A binder for this site on the universal stress protein UspA from Rhodobacterales faced a mixed chemical problem. The helices presented long, positively charged arginine and lysine side chains, which are costly to take out of water without a partner. The neighboring strands offered polar side chains and backbone groups, whose hydrogen bonds depend on precise geometry.

Target sequence: MFKSILLALDINDPDGAVRCTKAAVEMVTSQGASLHILNVVPDDGMAIVSASLKADHNETAVEASRAALRAWAQSNVPPELGPQLHVARGKIYDQILKTARKLNVDAIVVGAHNPELKDYLLGSNAARVARHAKQSVFVIR

Starting antibody Fv: VH: EVQLVESGGGLVQPGGSLRLSCAASGFTLSSGRMNWVRQAPGKGLEWVSWIIGGEGNSYYADSVKGRFTISRDNAKNSLSLQMNSLRDEDTAVYYCARQDAEDVDGGLDVWGQGTTVTVSS VL: DIQMTQSPSSVSASVGDRVTITCRASQGIDDDLAWYQQKPGKAPKFLIYAASKLASGVPSRFSGSGSGTDFTLTISSLQPEDFATYYCLQDYGQPYTFGGGTKVEIK

Computed backbone of the complex, before any changes:
């Protein structure tokens, strides 16, 4: 019963990203919903790509994230779905909630995984999104 | 090079209908959030509606909900506003405006020149 | 609905003056505030977004500040082309709402 779905993607966790994308594509396809995909660049520009660049790392990290997100969508999302792509910078859970609100989505799809935690534990971003979102939240393990 | 051009304004009696169009050039409408904003004579700006992405993702101001329908034609790269049950207070210049979808913080960065709707007995 | 209260409603100023315009939101809107300039008979022009970020091509004499409920647009040295009406807009939530506008006039 969802009309608009936000997939919050961590392109630096490829296995989790594949599972989340597959789930979101199935939901969108089965319900005829629109798909939005978000990648968040953390505040201090400590994303993986920032170590390889010498320019203003915040601006360069956002540009790299846009490119990576486009490549991900081309490879992993059927083009007929026409996904809308978004990049934001800041605290991950906060930007997910902000984007969900601004786009007026019905559901948020997030990954449970944090590689610094044990497999059975929920990452802090997924937990905070599930706690604070007004929308339905699907946590993909 | 990025441009929006509205058309379809005119004089109409209360209770009548009009359909506004907004032609986009220099960018693809499907990649952005498209808005209608209106301005009554001598008054400030009032947001009317937006549409983003594919089908069914739209929102309306309470003053127009149920009477106005925003839609897009991706093949013609154009935006439409169907206005039914028009009232005197709908008299305004109607602007279409783009909101950059790739930047969540983005504002209404591209505006058309507006088309005038006059609702009068 | 989030109400935006803009003040003053008008300002008389001379070229070179510093002009300050304020907007107040009826609830917290984080930094989800934009500023627009409009000249008579023309469409609004995008100036500032996210409270403080300058739009492309906007002169550095324009600046924005604030977060939460209180926001300010400042023109550090008014130029002849800056005589216009200025509007704030919140895009924190739907419906989007504009302030009532501030007309900047030649003294």
């Amino acid at each position: 019963m969802f009309k608009s779905i936000l997939l919050a993607l961590d392109i630096n966790d490829p296995d989790g990203a594949v599972r989340c994308t597959k789930a979101a594509v199935e939901m969108v396809t089965s319900q005829g919903a629109s798909l939005h995909i978000l990648n968040v660049v953390p505040d201090d520009g400590m994303a993986i790509v920032s170590a390889s660049l010498k320019a203003d790392h915040n601006e360069t990290a956002v540009e790299a994230s846009r490119a990576a997100l486009r490549a991900w969508a081309q490879s992993n999302v059927p083009p007929e779905l026409g996904p809308q792509l978004h990049v934001a910078r800041g605290k991950i859970y906060d930007q997910i909630l902000k984007t969900a609100r601004k786009l007026n989505v019905d559901a948020i799809v997030v990954g449970a995984h944090n590689p610094e935690l044990k497999d059975y534990l929920l990452g802090s971003n997924a937990a905070r999104v599930a706690r604070h979102a007004k929308q339905s939240v699907f946590v993909i393990r | 090079e990025v441009q929006l051009v509205e058309s379809g304004g005119g004089l109409v009696q209360p209770g009548g209908s009009l359909r506004l169009s907004c032609a986009a050039s220099g960018f693809t409408l499907s990649s952005g959030r498209m808005n209608w904003v209106r301005q009554a004579p001598g008054k400030g700006l009032e947001w009317v509606s937006w549409i983003i992405g594919g089908e069914g993702n739209s929102y309306y101001a309470d003053s127009v909900k149920g009477r106005f329908t925003i839609s897009r034609d991706n093949a013609k790269n154009s935006l439409s506003l169907q206005m039914n049950s028009l009232r005197d207070e709908d008299t305004a210049v109607y602007y279409c405006a783009r909101q950059d979808a790739e930047d969540v913080d983005g504002g209404l960065d591209v505006w058309g020149q507006g088309t005038t709707v006059t609702v009068s007995s | 609905d989030i109400q935006m209260t803009q003040s003053p409603s008008s300002v008389s100023a001379s070229v070179g003056d510093r002009v300050t315009i304020t907007c107040r939101a009826s609830q917290g809107i984080d930094d989800d505030l934009a500023w627009y300039q409009q000249k008579p008979g023309k469409a609004p022009k995008f100036l500032i977004y996210a409270a403080s970020k300058l739009a492309s091509g906007v002169p550095s004499r324009f600046s924005g500040s604030g977060s939460g409920t209180d926001f300010t647009l400042t023109i550090s040295s008014l130029q002849p082309e800056d005589f216009a009406t200025y509007y704030c807009l919140q895009d924190y939530g739907q419906p989007y709402t504009f302030g009532g506008g501030t007309k900047v006039e030649i003294k």

Residues are numbered sequentially along each chain, not by an antibody scheme. All structures and binding outcomes here were computed, and none was measured in an experiment.

In the starting model, light-chain aspartates faced the target helix bearing K98, R101 and K102, while the heavy-chain loops reached from that helix across the strands. Each variant was compared with its parent, the best design up to that point.

## Variant 1: heavy-chain G54R/light-chain Y96L

With heavy-chain G54R/light-chain Y96L in place, predicted binding rose. In CDR-H2, the glycine had only grazed target S34, whereas the long arginine lay against target G82. Light-chain position 96, in CDR-L3, made no lasting target contact with either side chain, though nearby light-chain Q94 gained a hydrogen bond to the backbone of target R101. Added reach or a resettled loop may have helped, but neither mutation was tested alone. Both were carried forward.

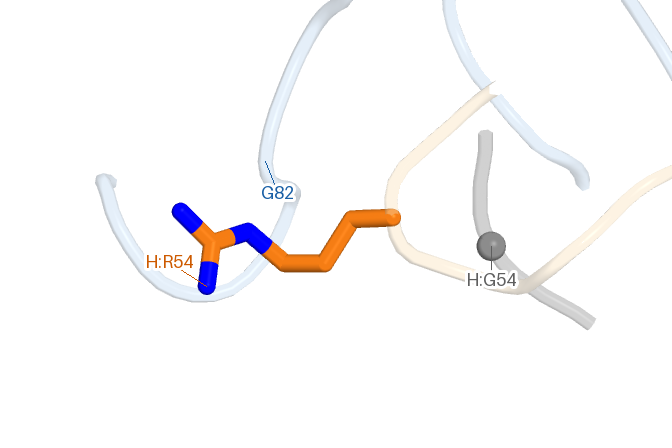
Heavy-chain G54R is shown near target G82, with the old side chain gray, the new one orange and the target blue. These views use one predicted model apiece and draw its polar contacts as dashes; the text goes by what most predictions agree on, which may be fewer bonds.

## Variant 2: heavy-chain R33M

Modelled binding under heavy-chain R33M was severely impaired. The parent's CDR-H1 arginine had hydrogen-bonded to the backbone of target K102, and the variant could not be placed reliably on the target. Methionine is also long and flexible, so the loss of arginine's charged, polar tip was a plausible cause. Arginine stayed.

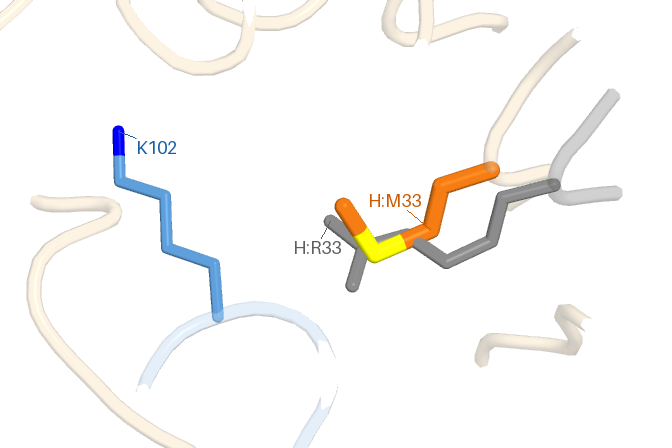
Heavy-chain R33M is shown with target K102.

## Variant 3: heavy-chain R54Y

With heavy-chain R54Y, the antibody's predicted hold on the target loosened sharply. Arginine had rested against target G82, but tyrosine yielded no dependable complex to inspect. A rigid ring may have fitted poorly where a flexible chain could bend along the surface. The parent was kept.

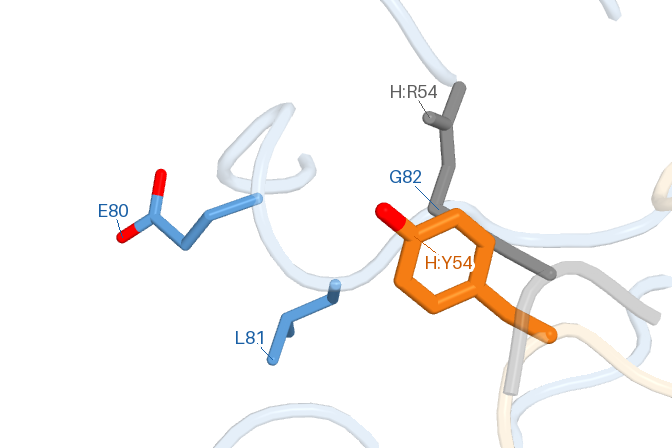
Heavy-chain R54Y is shown with target E80, L81 and G82.

## Variant 4: light-chain D32Y

Under light-chain D32Y, computed binding was far worse. This CDR-L1 aspartate had formed salt bridges with target K98, R101 and K102 while nestling against K102. Tyrosine removed the charge and added bulk at once, and without a trustworthy bound model, this variant could not separate those effects. It was set aside.

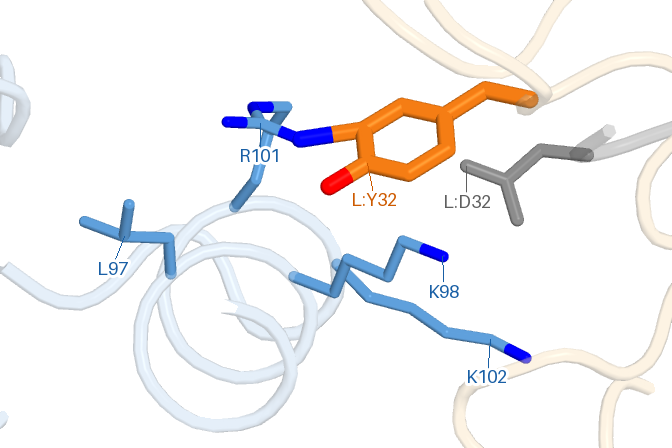
Light-chain D32Y is shown with target L97, K98, R101 and K102.

## Variant 5: light-chain Y92W

The antibody carrying light-chain Y92W roughly matched its parent in predicted binding. Both CDR-L3 residues leaned on target R101 and hydrogen-bonded to it through their own backbone. Either aromatic face apparently suited the arginine, and the larger ring offered no clear advantage, so tyrosine remained.

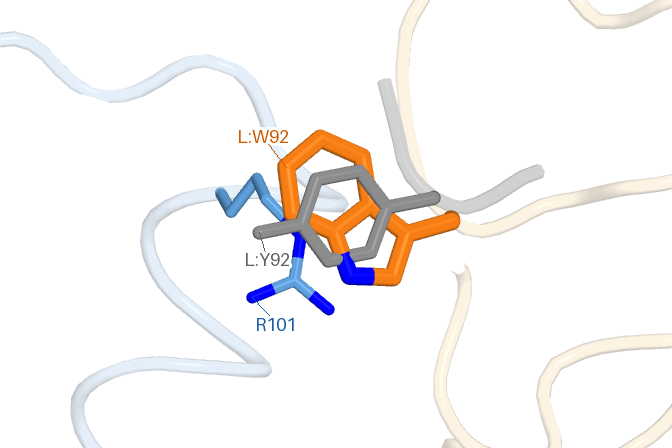
Light-chain Y92W is shown with target R101.

## Variant 6: heavy-chain G53L/light-chain D32Y

With heavy-chain G53L/light-chain D32Y in place, the antibody was predicted to fall far short of its parent. The CDR-H2 glycine had brushed target Q84, and the aspartate had paired with the target's basic helix. No reliable binding mode emerged. Since light-chain D32Y had been very damaging alone, the leucine's effect could not be judged. Neither mutation was kept.

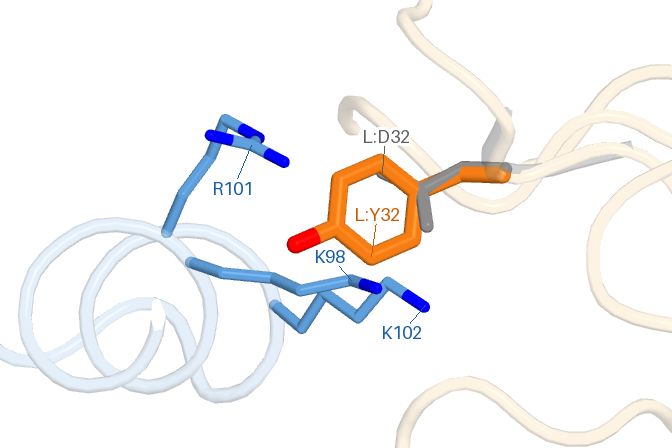
Light-chain D32Y is shown with target K98, R101 and K102, with the variant laid onto the parent's pose.

## Variant 7: heavy-chain Y59T

With heavy-chain Y59T in place, computed binding increased. The CDR-H2 tyrosine had pressed against N104 in a target loop, and threonine hydrogen-bonded to it instead. A hydroxyl on a short side chain may have been better placed for that polar residue.

Neighboring contacts shifted too. The heavy-chain G53 backbone gained a hydrogen bond to target Q84, and heavy-chain N57 gained one to the backbone of target K3. Heavy-chain R33 traded its bond to target K102 for packing against target L103, so that bond seemed dispensable here, and heavy-chain W50 lost contact with target N104. This variant became the parent.

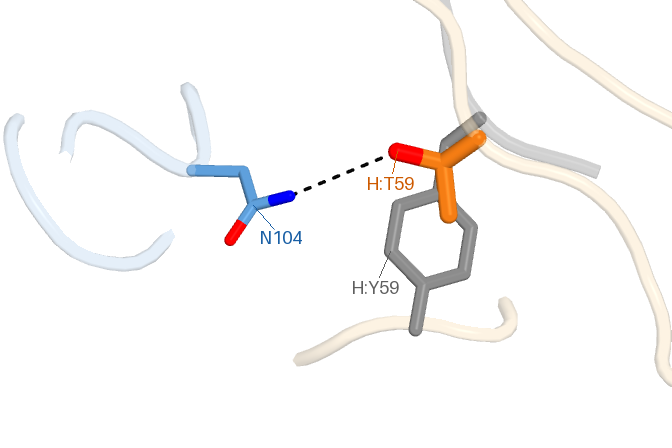
Heavy-chain Y59T is shown with target N104.

## Variant 8: heavy-chain S30N/R33S

Predicted binding under heavy-chain S30N/R33S was greatly weakened. Asparagine preserved the backbone hydrogen bond from heavy-chain position 30 to target Q84, but the new serine lost arginine's contact with target L103. Heavy-chain E55 and N57 lost hydrogen bonds to target S34, and N57 also let go of target K3. Heavy-chain W50 regained target N104, while light-chain D30 came near the like-charged target D94.

Given the R33M result, removing arginine was the likelier cause, although the mutations were not separated. Both were discarded.

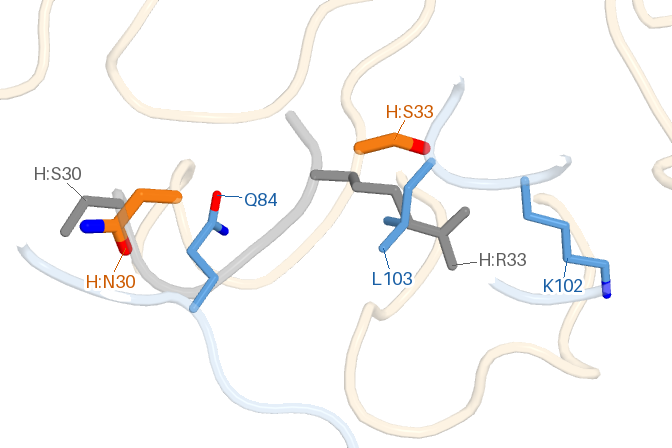
Heavy-chain S30N/R33S is shown with target Q84, K102 and L103.

## Variant 9: light-chain D32W/D91E

With light-chain D32W/D91E, the modelled grip on the target slackened drastically. Both aspartates had touched target K102 and formed salt bridges with it, and the variant had no well-defined bound position. Tryptophan echoed the bulk of light-chain D32Y, while glutamate kept the CDR-L3 charge on a longer arm. Either could have crowded the lysine, and the parent was retained.

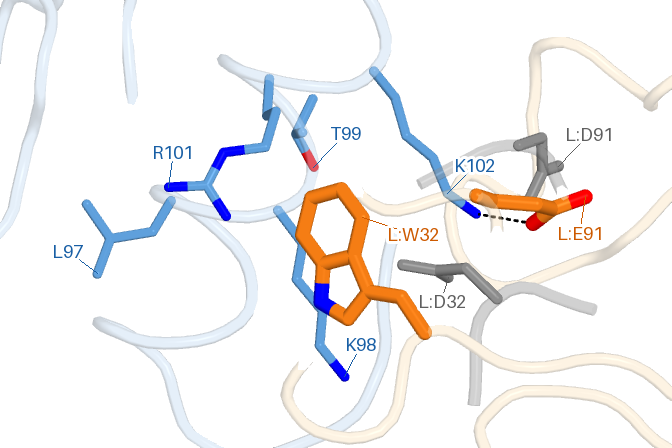
Light-chain D32W/D91E is shown with target L97, K98, T99, R101 and K102.

## Variant 10: heavy-chain A101V

Under heavy-chain A101V, predicted binding was worse. This CDR-H3 residue hydrogen-bonded to target H86 through its backbone both before and after, so the contacts did not explain the decline. Valine's branched side chain may have been harder to accommodate so near the target strand. Alanine stayed.

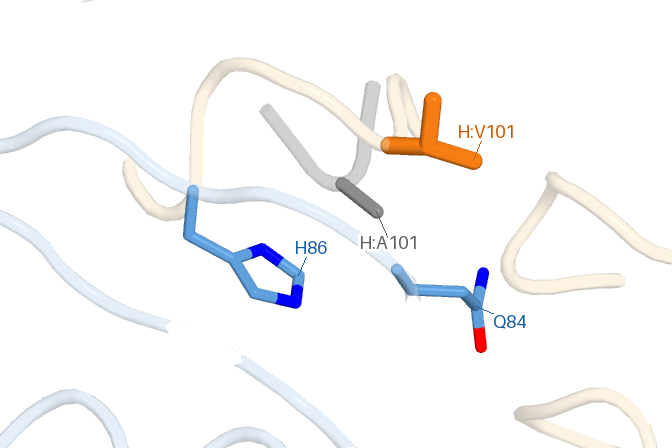
Heavy-chain A101V is shown with target Q84 and H86.

## Variant 11: heavy-chain G53N

The antibody carrying heavy-chain G53N underperformed its parent in computed binding by a wide margin. Glycine's backbone hydrogen bond to target Q84 gave way to packing against that residue and a hydrogen bond to target S34. Meanwhile, heavy-chain R54 lost its contacts with target E80 and L81, and heavy-chain E55 came away from target A33. Adding a side chain probably displaced the loop, costing its neighbors more than the new contacts repaid. Glycine was kept.

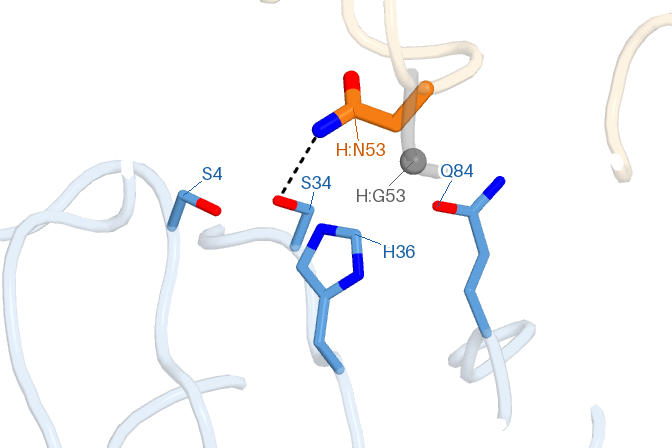
Heavy-chain G53N is shown with target S4, S34, H36 and Q84.

## Variant 12: light-chain D32S

With light-chain D32S in place, the antibody appeared about level with its parent in predicted binding. A hydrogen bond to target K102 replaced the aspartate's salt bridges. Heavy-chain R54 and V104 lost hydrogen bonds to target E80 and K102, respectively, and light-chain D91 stopped packing against K102.

Tolerance of a small, neutral, polar residue suggested that the aromatic substitutions here had suffered more from bulk than from lost charge. Without a gain, serine was not carried forward.

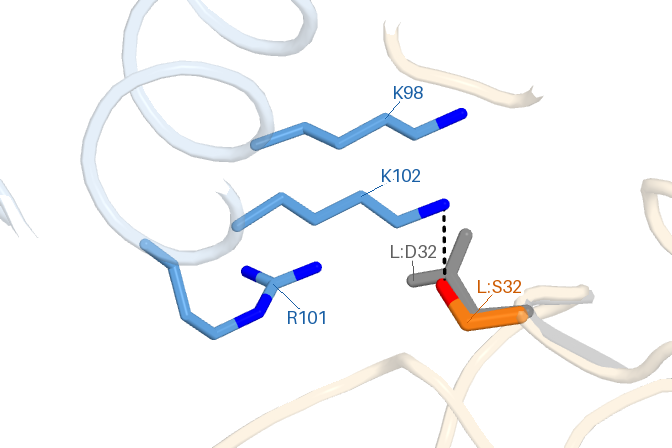
Light-chain D32S is shown with target K98, R101 and K102.

## Variant 13: heavy-chain E102R/light-chain D91N

With heavy-chain E102R/light-chain D91N in place, predicted binding fell steeply. The CDR-H3 glutamate had made a salt bridge with target R66 and used its backbone to bond with target R66 and V87, while the aspartate had paired with target K102. No credible complex was obtained. Placing arginine beside arginine probably introduced repulsion, but neutralizing the aspartate could also have contributed. Neither mutation was adopted.

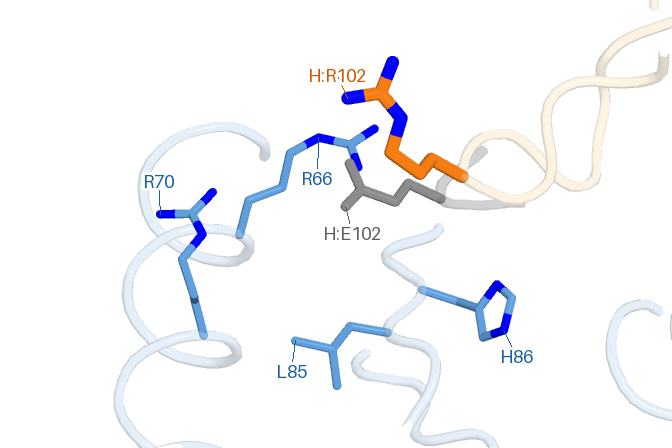
Heavy-chain E102R is shown with target R66, R70, L85 and H86.

## Variant 14: heavy-chain G32Y

Modelled binding under heavy-chain G32Y improved. The CDR-H1 glycine had scarcely met target Q84, and tyrosine made no persistent target contact. Elsewhere, heavy-chain R33 returned from target L103 to the backbone of target K102, and heavy-chain W50 and I52 settled against target N104 and Q84, respectively. Heavy-chain S30 and G53 lost their backbone bonds to target Q84.

Direct contact did not explain the gain, so the ring may have acted by reshaping or steadying the loops. This variant became the parent.

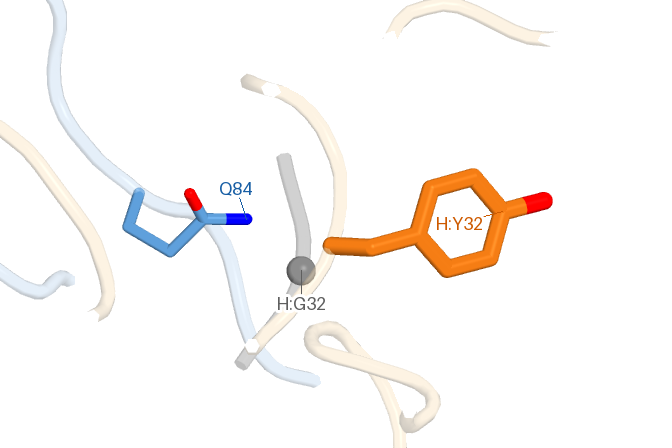
Heavy-chain G32Y is shown with target Q84.

## Variant 15: heavy-chain R54W/T59H

With heavy-chain R54W/T59H, the predicted hold on the target became much looser. Arginine had bonded to the backbone of target E80 and lain against target L81, while threonine had bonded to target N104. The variant's placement was too uncertain to assign new contacts. Both mutations put rings where tyrosine had already fared worse than the parent's residue, so either might have been responsible. The parent stood.

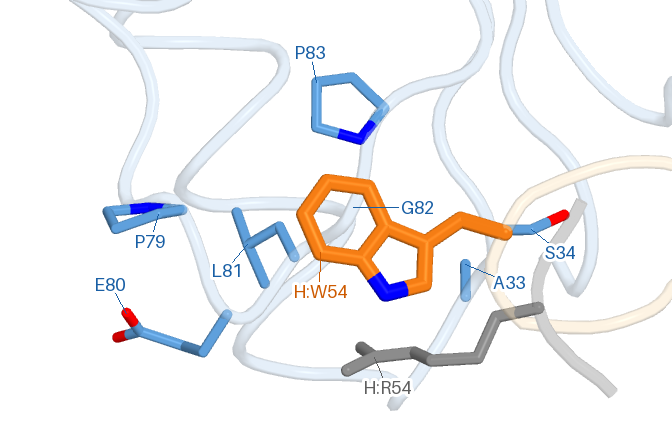
Heavy-chain R54W is shown near target residues including S34, E80, L81 and G82, with the variant laid onto the parent's pose.

## The final design and what the target favored

The best design was variant 14, combining heavy-chain G32Y/G54R/Y59T with light-chain Y96L. Its predicted binding was far better than that of the starting antibody, and its interface was modelled with confidence.

Final sequence: VH: EVQLVESGGGLVQPGGSLRLSCAASGFTLSSYRMNWVRQAPGKGLEWVSWIIGREGNSTYADSVKGRFTISRDNAKNSLSLQMNSLRDEDTAVYYCARQDAEDVDGGLDVWGQGTTVTVSS VL: DIQMTQSPSSVSASVGDRVTITCRASQGIDDDLAWYQQKPGKAPKFLIYAASKLASGVPSRFSGSGSGTDFTLTISSLQPEDFATYYCLQDYGQPLTFGGGTKVEIK

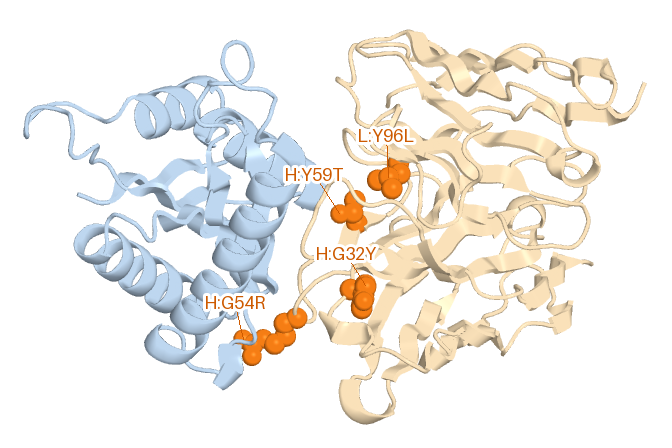
The whole final complex is shown with the target pale blue, the antibody pale orange and the side chains that differ from the start as orange spheres.

Along the target's K98–K102 stretch, the predictions favored compact polar partners. Light-chain position 32 accepted aspartate or serine, alongside light-chain D91 and heavy-chain D105, neither of which was tested alone. Tyrosine or tryptophan at light-chain position 92 covered target R101. In CDR-H3, the favored design kept a small alanine at heavy-chain position 101 and an acidic heavy-chain E102 facing target R66 and R70.

Elsewhere in the heavy chain, the predictions preferred arginines at 33 and 54, able to reach the target backbone, glycine at 53, threonine at 59 beside target N104, and tyrosine at 32 in an apparently supporting role. They argued against aromatic rings at light-chain 32 or heavy-chain 54, added bulk at heavy-chain 53 or 101, loss of heavy-chain R33 and, less certainly, a positive charge facing target R66.